Scientist: The target is a lipoprotein from Prochlorococcus, or possibly one domain of it. Its site combines exposed strands with the face of a nearby helix, and the binder is an 81-residue minibinder.

Target sequence: MLGLVGGCSTQITEKPVQAPVVQEFQFQVINHQTPRQEGRKINLFLRYRYRQDLATTEYPDWAKVHTAAVKFLRVRPSQPQDEYWEVLNEGLVRDLYSSFPLMGVVSQLQVQSVEHPKSQETKPVIYSSITILGEVSPIVTPQGFRK

Starting binder: METLTLKPLERLEDDEGNAFVLAQAEDGRLFLLQESDEDGTIKVYQVRRIEIYFNDDGETLEYTITTADGEVFNLRKARPQ

Predicted complex (target, then binder):
Amino acid sequence: MLGLVGGCSTQITEKPVQAPVVQEFQFQVINHQTPRQEGRKINLFLRYRYRQDLATTEYPDWAKVHTAAVKFLRVRPSQPQDEYWEVLNEGLVRDLYSSFPLMGVVSQLQVQSVEHPKSQETKPVIYSSITILGEVSPIVTPQGFRK
Amino acid sequence: METLTLKPLERLEDDEGNAFVLAQAEDGRLFLLQESDEDGTIKVYQVRRIEIYFNDDGETLEYTITTADGEVFNLRKARPQ
């Protein structure tokens, strides 16, 4: 157990910052089964920034953001135009942006193939959609987070 | 120059068993703290990016933390014995 952080606050002295560091949060939801196209699986890569003027009591737990994203992905489309994957991804981004005090959010949604039914691994990606709202570092490649 | 009070959020460890604490200032900035066993000094890293890895039940398992200086730490929550 670290003596300085054993349930008590720690004080540090920070050097002057020449450029502000805007911290980012990200997570992935891999191999997630959706109710679309008879259970089509997807991968989601999500990155966000909180507004910079928040106190710690206003920061949502990242588990809450993750839960909200997963819950949104379970929503069945109600009309034919809502069945497009990019519409789902755009809706997700808007839902998170409106539900949490985010400065920006970006989501890459990848749709998996069904052509490899015997594999237990993540299946090949056949479609990818990237949606960004507000200010956040963009996702530029399919492996923008972690291999 | 500024003095920050950090509130501990989680105890973490790397693959070598080195202990870290993820902590947060009142303005929401995250810091990663590592205490040296040899002299009791604390290394302080400001977090630039944190990737959170969740298990199937939505519980946090692992973190990849990129610091403002560009270092990358791959950390996990300590497991109960």

Colleague: All structures and outcomes here are computed predictions, not laboratory measurements. Each mutant of the binder is compared with the parent, the best design so far.

Scientist: Take R49H/E51Y/I52H. Binder Arg49 forms a salt bridge with target Glu24, while Glu51 and the Ile52 backbone hydrogen-bond to target Gln26. Ile52 also touches target Trp62. Is this worth keeping?

Colleague: No, predicted binding declines sharply, and no reliable pose emerges. Changing three residues of one contact strand may disrupt its pairing with the target.

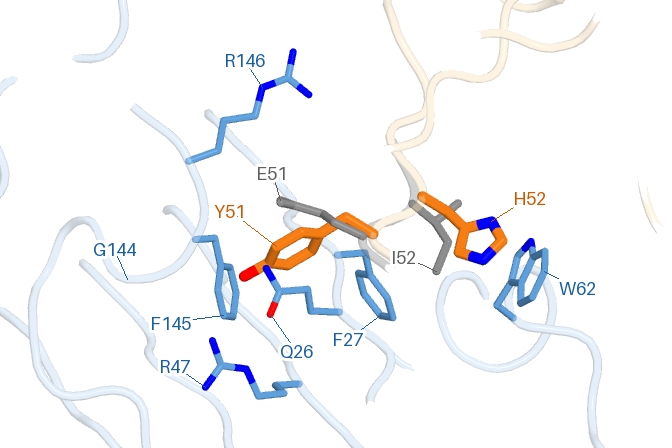
I52H and E51Y laid onto the parent's pose near target Gln26 and Trp62, with old side chains gray, new ones orange and target residues blue. Each close-up shows one of several predicted models, with close polar atoms joined by dashes; the text goes by what most predictions agree on, which may be fewer bonds.

Scientist: Binder Val44 rests against target Ile12. With V44I, would the binder hold on more firmly?

Colleague: No, about as firmly as before, by prediction. Ile44 meets the same residue, so the extra carbon apparently fits but adds little. The parent stays.

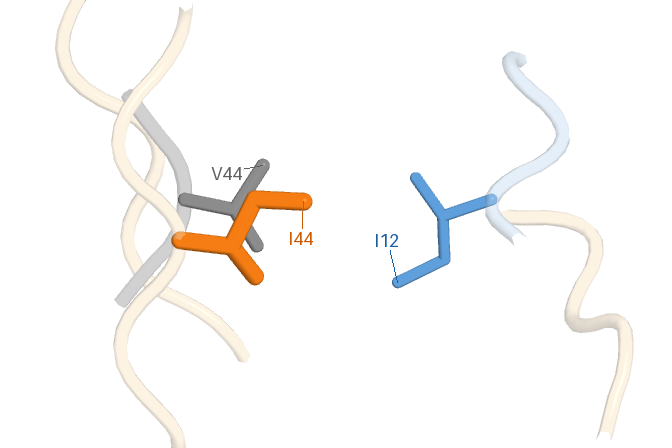
V44I beside target Ile12.

Scientist: Binder Arg11 grazes target Val5, Arg48 touches target Val21 and pairs backbones with Glu24, and Arg49 has its salt bridge. Would R11A/R48E/R49F make the complex more or less stable?

Colleague: Much less stable in the prediction, with no dependable placement. Removing two positive charges and adding a negative one near target Glu24 plausibly hurts, though no mutation is isolated.

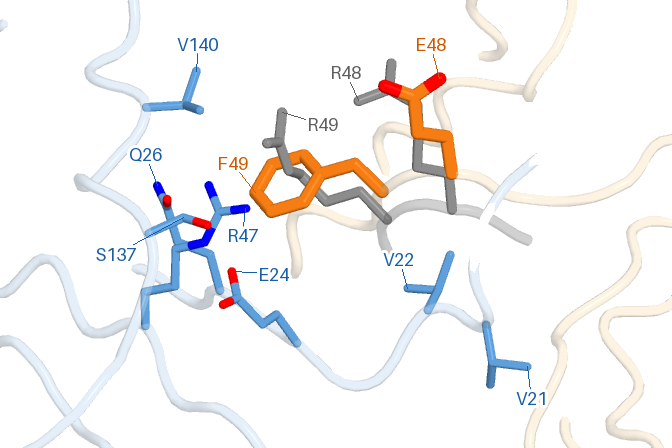
R49F and R48E with target Val21, Glu24, Gln26 and Arg47.

Scientist: R11E/R48K/Y53F changes Arg11 and Arg48 again, plus binder Tyr53, which brushes target Gln28. Does binding survive intact?

Colleague: Yes, it is predicted to be about unchanged, so the parent stays. Glu11 touches target Val5, Phe53 reaches target Arg146, and Lys48 keeps arginine's contacts. Another long, positive side chain seems adequate at 48.

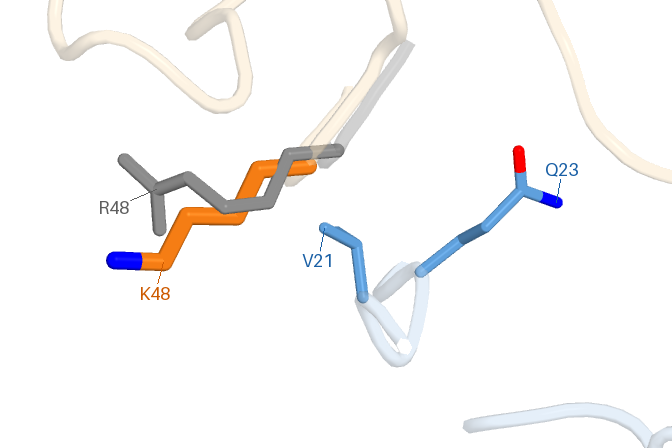
R48K near target Val21 and Gln23.

Scientist: Binder Glu2 pairs backbones with target Glu14, Leu22 lies against target Trp62, and Tyr53 skims target Gln28. Would E2D/L22Y/Y53D be worth adopting?

Colleague: No, computed binding falls steeply, leaving the pose uncertain. Tyrosine might crowd target Trp62, but either aspartate, a poor strand former, could also be responsible.

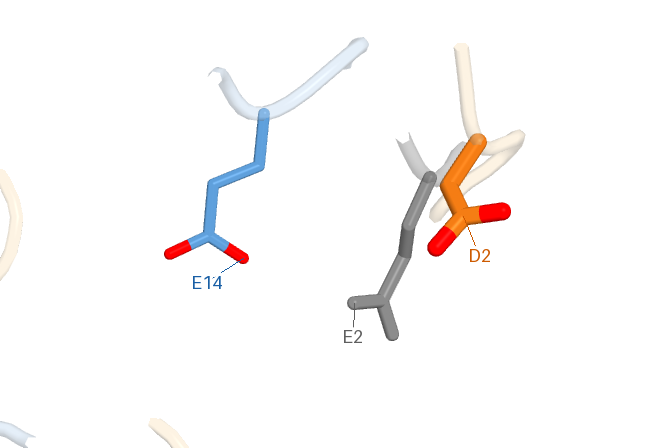
E2D laid onto the parent's pose beside target Glu14.

Scientist: Binder Leu30 sits against target Gln23 and Phe25, while Glu26 lightly touches the target around Thr56, and Leu33 at Leu2 and Thr10. Would E26K/L30K/L33K give a firmer hold?

Colleague: No, a far looser one is predicted. The binder shifts: Lys30 hydrogen-bonds to target Gln23 and Tyr59, the other lysines find no lasting partner, and backbone bonds to target Thr10 and Ile12 disappear. Charges probably substitute poorly for these hydrophobic leucines.

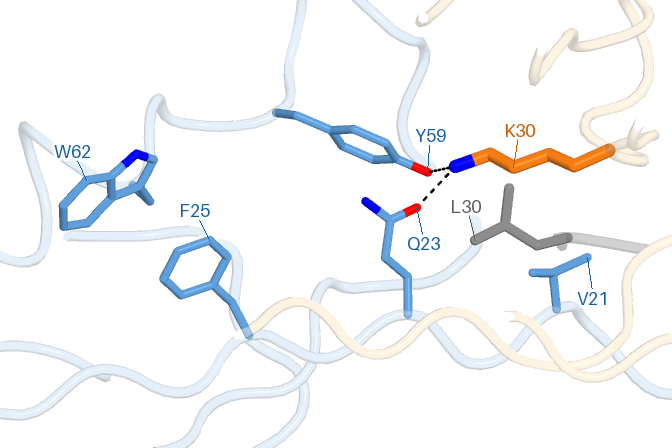
L30K among target Val21, Gln23, Phe25 and Tyr59.

Scientist: Binder Val47, in a loop, only grazes target Val21 and Gln23. Is the complex more or less stable with V47A?

Colleague: Far less stable, as modelled, with no trustworthy pose. Such faint contacts don't explain that; perhaps valine supports the binder's own fold.

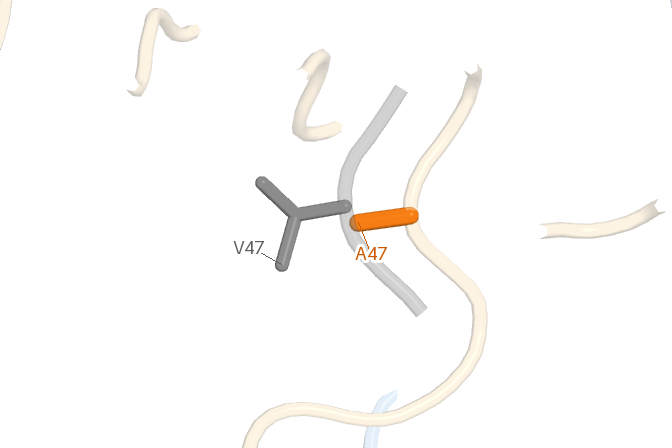
V47A, with no target residue close enough to draw.

Scientist: Binder Glu2, on the first strand, has that backbone bond to target Glu14. Does binding survive E2R?

Colleague: Yes, and it is predicted to improve, making this the parent. Arg2 keeps the backbone bond and adds a salt bridge to Glu14, while binder Leu6 and Leu33 settle against target Thr10. The gain could reflect the new attraction or relief of repulsion between two glutamates.

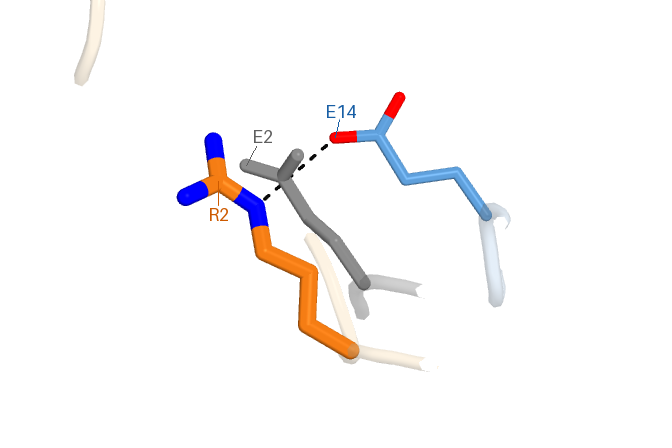
E2R beside target Glu14.

Scientist: Binder Arg2 now bridges to target Glu14, Leu22 meets target Trp62, and Glu35 touches target Met1. Is R2K/L22Q/E35P worth keeping?

Colleague: No, predicted binding drops greatly. In a different pose, Lys2 and Pro35 make only glancing contacts and Gln22 makes none consistently. Lysine preserves the charge, so I suspect the lost leucine or the proline within a strand.

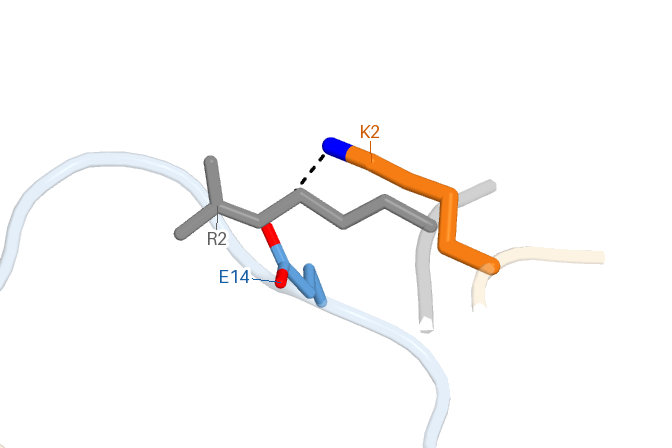
R2K near target Glu14, with the parent laid onto the new pose.

Scientist: Binder Leu4 and Leu6 pair backbones with target Ile12 and Thr10, and Phe54 nestles among target Phe27, Trp62, Ala63 and His66. Would L4V/L6N/F54N hold more firmly?

Colleague: No, much less firmly in the prediction, which finds no convincing pose. Small, polar asparagines probably cover these largely hydrophobic surfaces badly, though the three effects can't be separated.

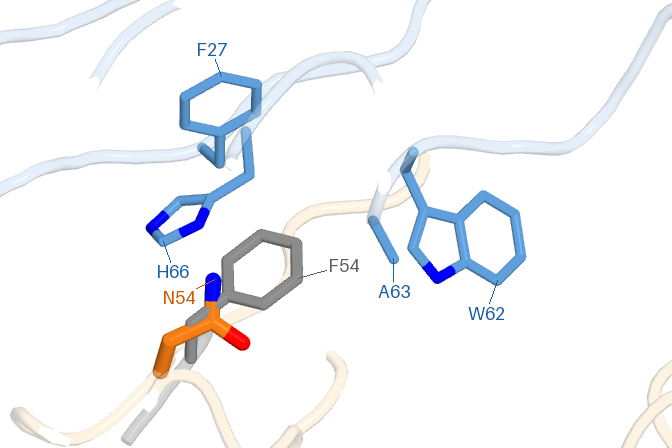
F54N laid onto the parent's pose among target Phe27, Trp62, Ala63 and His66.

Scientist: Binder Met1 leans on target Thr13, Thr41 has no consistent target partner, and Thr60 skims target Trp62. What does M1G/T41S/T60A do to the complex's stability?

Colleague: It is predicted to be more stable, and this becomes the parent. Gly1 only brushes target Thr13, Glu14 and Pro16, Ser41 and Ala60 add nothing new, and binder Tyr53 loses packing against target Gln28. The contacts don't explain the gain or single out a mutation.

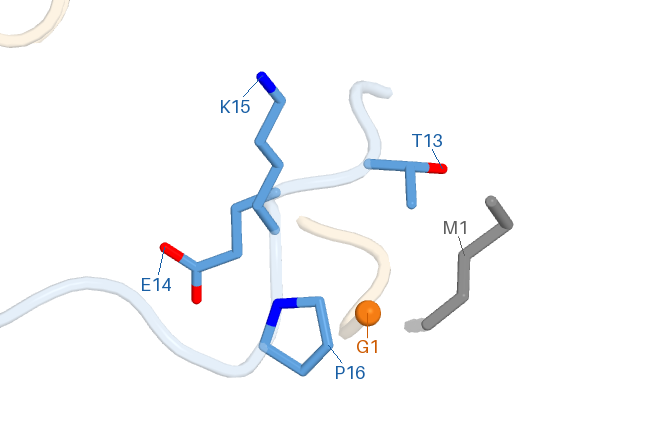
M1G near target Thr13, Glu14 and Pro16.

Scientist: Binder Glu10 makes no regular target contact, Gln24 grazes target Tyr59, and Phe54 occupies its aromatic patch. Does binding survive E10M/Q24N/F54L intact?

Colleague: No, modelled binding weakens greatly, and the pose shifts. Leu54 retains target Phe27 and His66 but loses Trp62 and Ala63, and Asn24 has no stable contact. Met10 reaches target Trp62, but binder Leu22 leaves it, and Arg49 loses its salt bridge. Leucine may fill the patch less well than a ring.

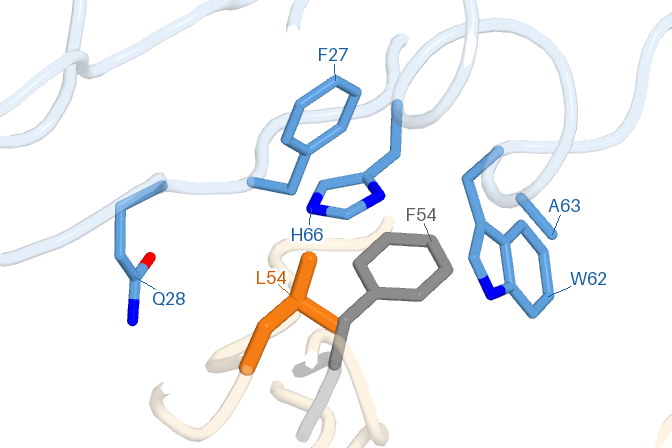
F54L with target Phe27, Trp62, Ala63 and His66.

Scientist: Binder Ile50 pairs backbones with target Glu24 and Gln26 and touches Phe25 and Trp62. Arg48 and Phe54 grip the target on either side. Would R48H/I50S/F54Y be worth adopting?

Colleague: No, expected binding declines severely. The binder moves elsewhere, with His48, Ser50 and Tyr54 pairing with target Ile132, Ile130 and Ile126. Losing isoleucine's hydrophobic bulk may help undo the original fit.

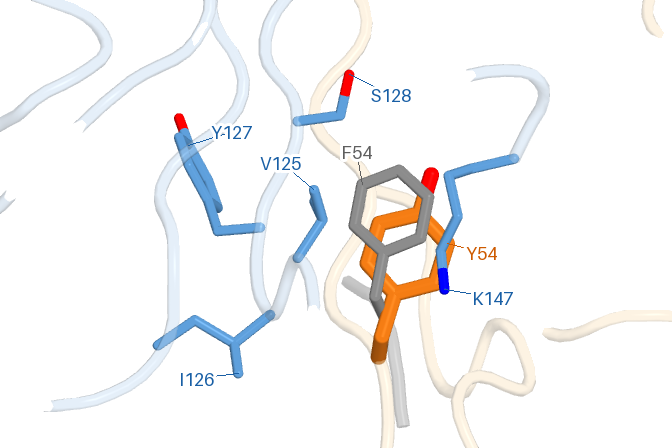
F54Y near target Ile126, Tyr127 and Lys147, with the parent laid onto the new pose.

Scientist: With I50L alone, at that contact with target Phe25 and Trp62, would the grip be firmer?

Colleague: No, far weaker, by prediction. The strand slips, so Leu50 pairs with target Val22 and Glu24 and rests on Gln23, while binder Leu22 loses target Trp62. Leucine is the same size, so isoleucine's branching near the backbone probably helps keep the strands aligned.

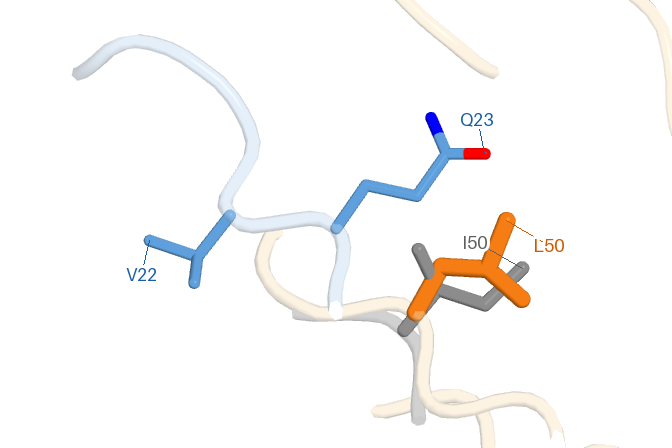
I50L near target Val22 and Gln23, with the parent laid onto the new pose.

Scientist: Binder Arg2 bridges to target Glu14, Leu6 covers target Thr10 and Ile12, and Gln46 touches target Val21. Would R2H/L6T/Q46L make the complex more or less stable?

Colleague: About equally stable, as computed, so the parent stays. His2 and Thr6 retain their backbone bonds, Thr6 adds a hydrogen bond to the backbone of target Thr10, and Leu46 still meets Val21. Preserved strand pairing may matter more than the missing salt bridge.

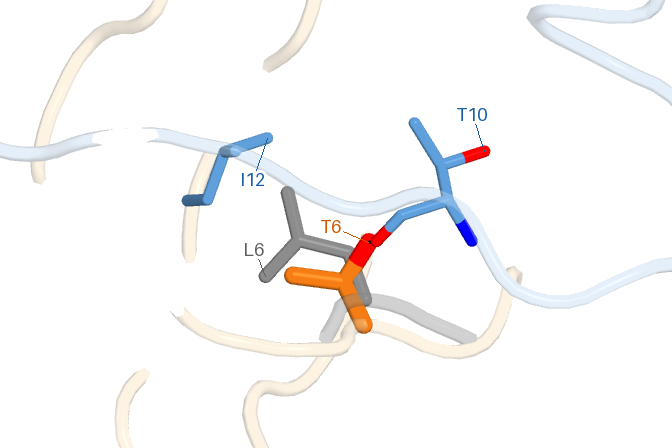
L6T beside target Thr10 and Ile12.

Scientist: Binder Leu4 pairs with target Ile12, Asp27 brushes target Thr56 and Tyr59, and Arg29 forms a salt bridge with target Glu14. Does binding survive L4M/D27F/R29Y?

Colleague: No, it is predicted to weaken drastically. Met4 still touches Ile12 but pairs with target Thr10, and both new aromatics make only faint contacts. Altered strand alignment and the lost salt bridge may both contribute.

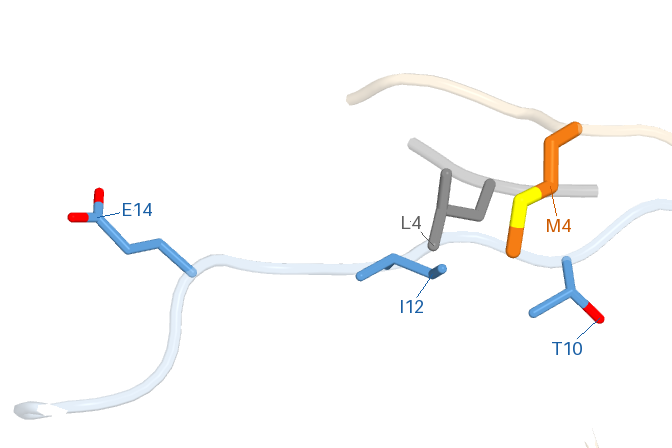
L4M with target Thr10, Ile12 and Glu14.

Scientist: Binder Arg2 holds target Glu14 through both backbone and charge. Is R2M worth keeping?

Colleague: Not especially; predicted binding barely changes, and the parent stays. Met2 keeps only the backbone bond. That suggests E2R helped mainly by removing a negative charge.

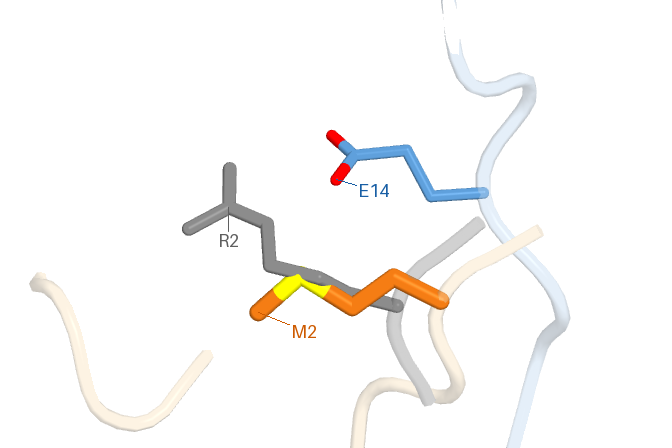
R2M beside target Glu14.

Scientist: Which design comes out best overall?

Colleague: The one carrying M1G/E2R/T41S/T60A, which is predicted to bind better than the start.

Final binder: GRTLTLKPLERLEDDEGNAFVLAQAEDGRLFLLQESDEDGSIKVYQVRRIEIYFNDDGEALEYTITTADGEVFNLRKARPQ

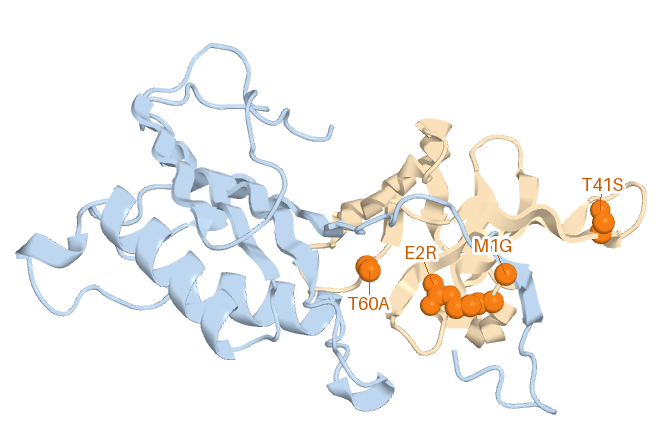
The whole final complex, with the target pale blue, the binder pale orange and side chains that differ from the start as orange spheres.

Scientist: So what does this target want from a binder?

Colleague: The predictions favor two stretches of backbone pairing: binder positions 2, 4 and 6 with target Glu14, Ile12 and Thr10, and positions 48, 50 and 52 with target Glu24 and Gln26. Hydrophobic side chains support both. Binder Leu4, Leu6, Phe31 and Val44 surround target Ile12, Leu30 meets target Phe25, and Leu22, Ile50, Ile52, Phe54 and Tyr63 gather around target Trp62.

They favor a positive or neutral residue at binder position 2, and tolerate threonine at 6, isoleucine at 44 and lysine at 48. The clearest things to avoid are leucine at 50 and alanine at 47, mild as both look. They also favor keeping binder Leu22, Leu30, Phe54 and the salt bridges from Arg29 and Arg49 to target Glu14 and Glu24, although that evidence comes only from combined mutations.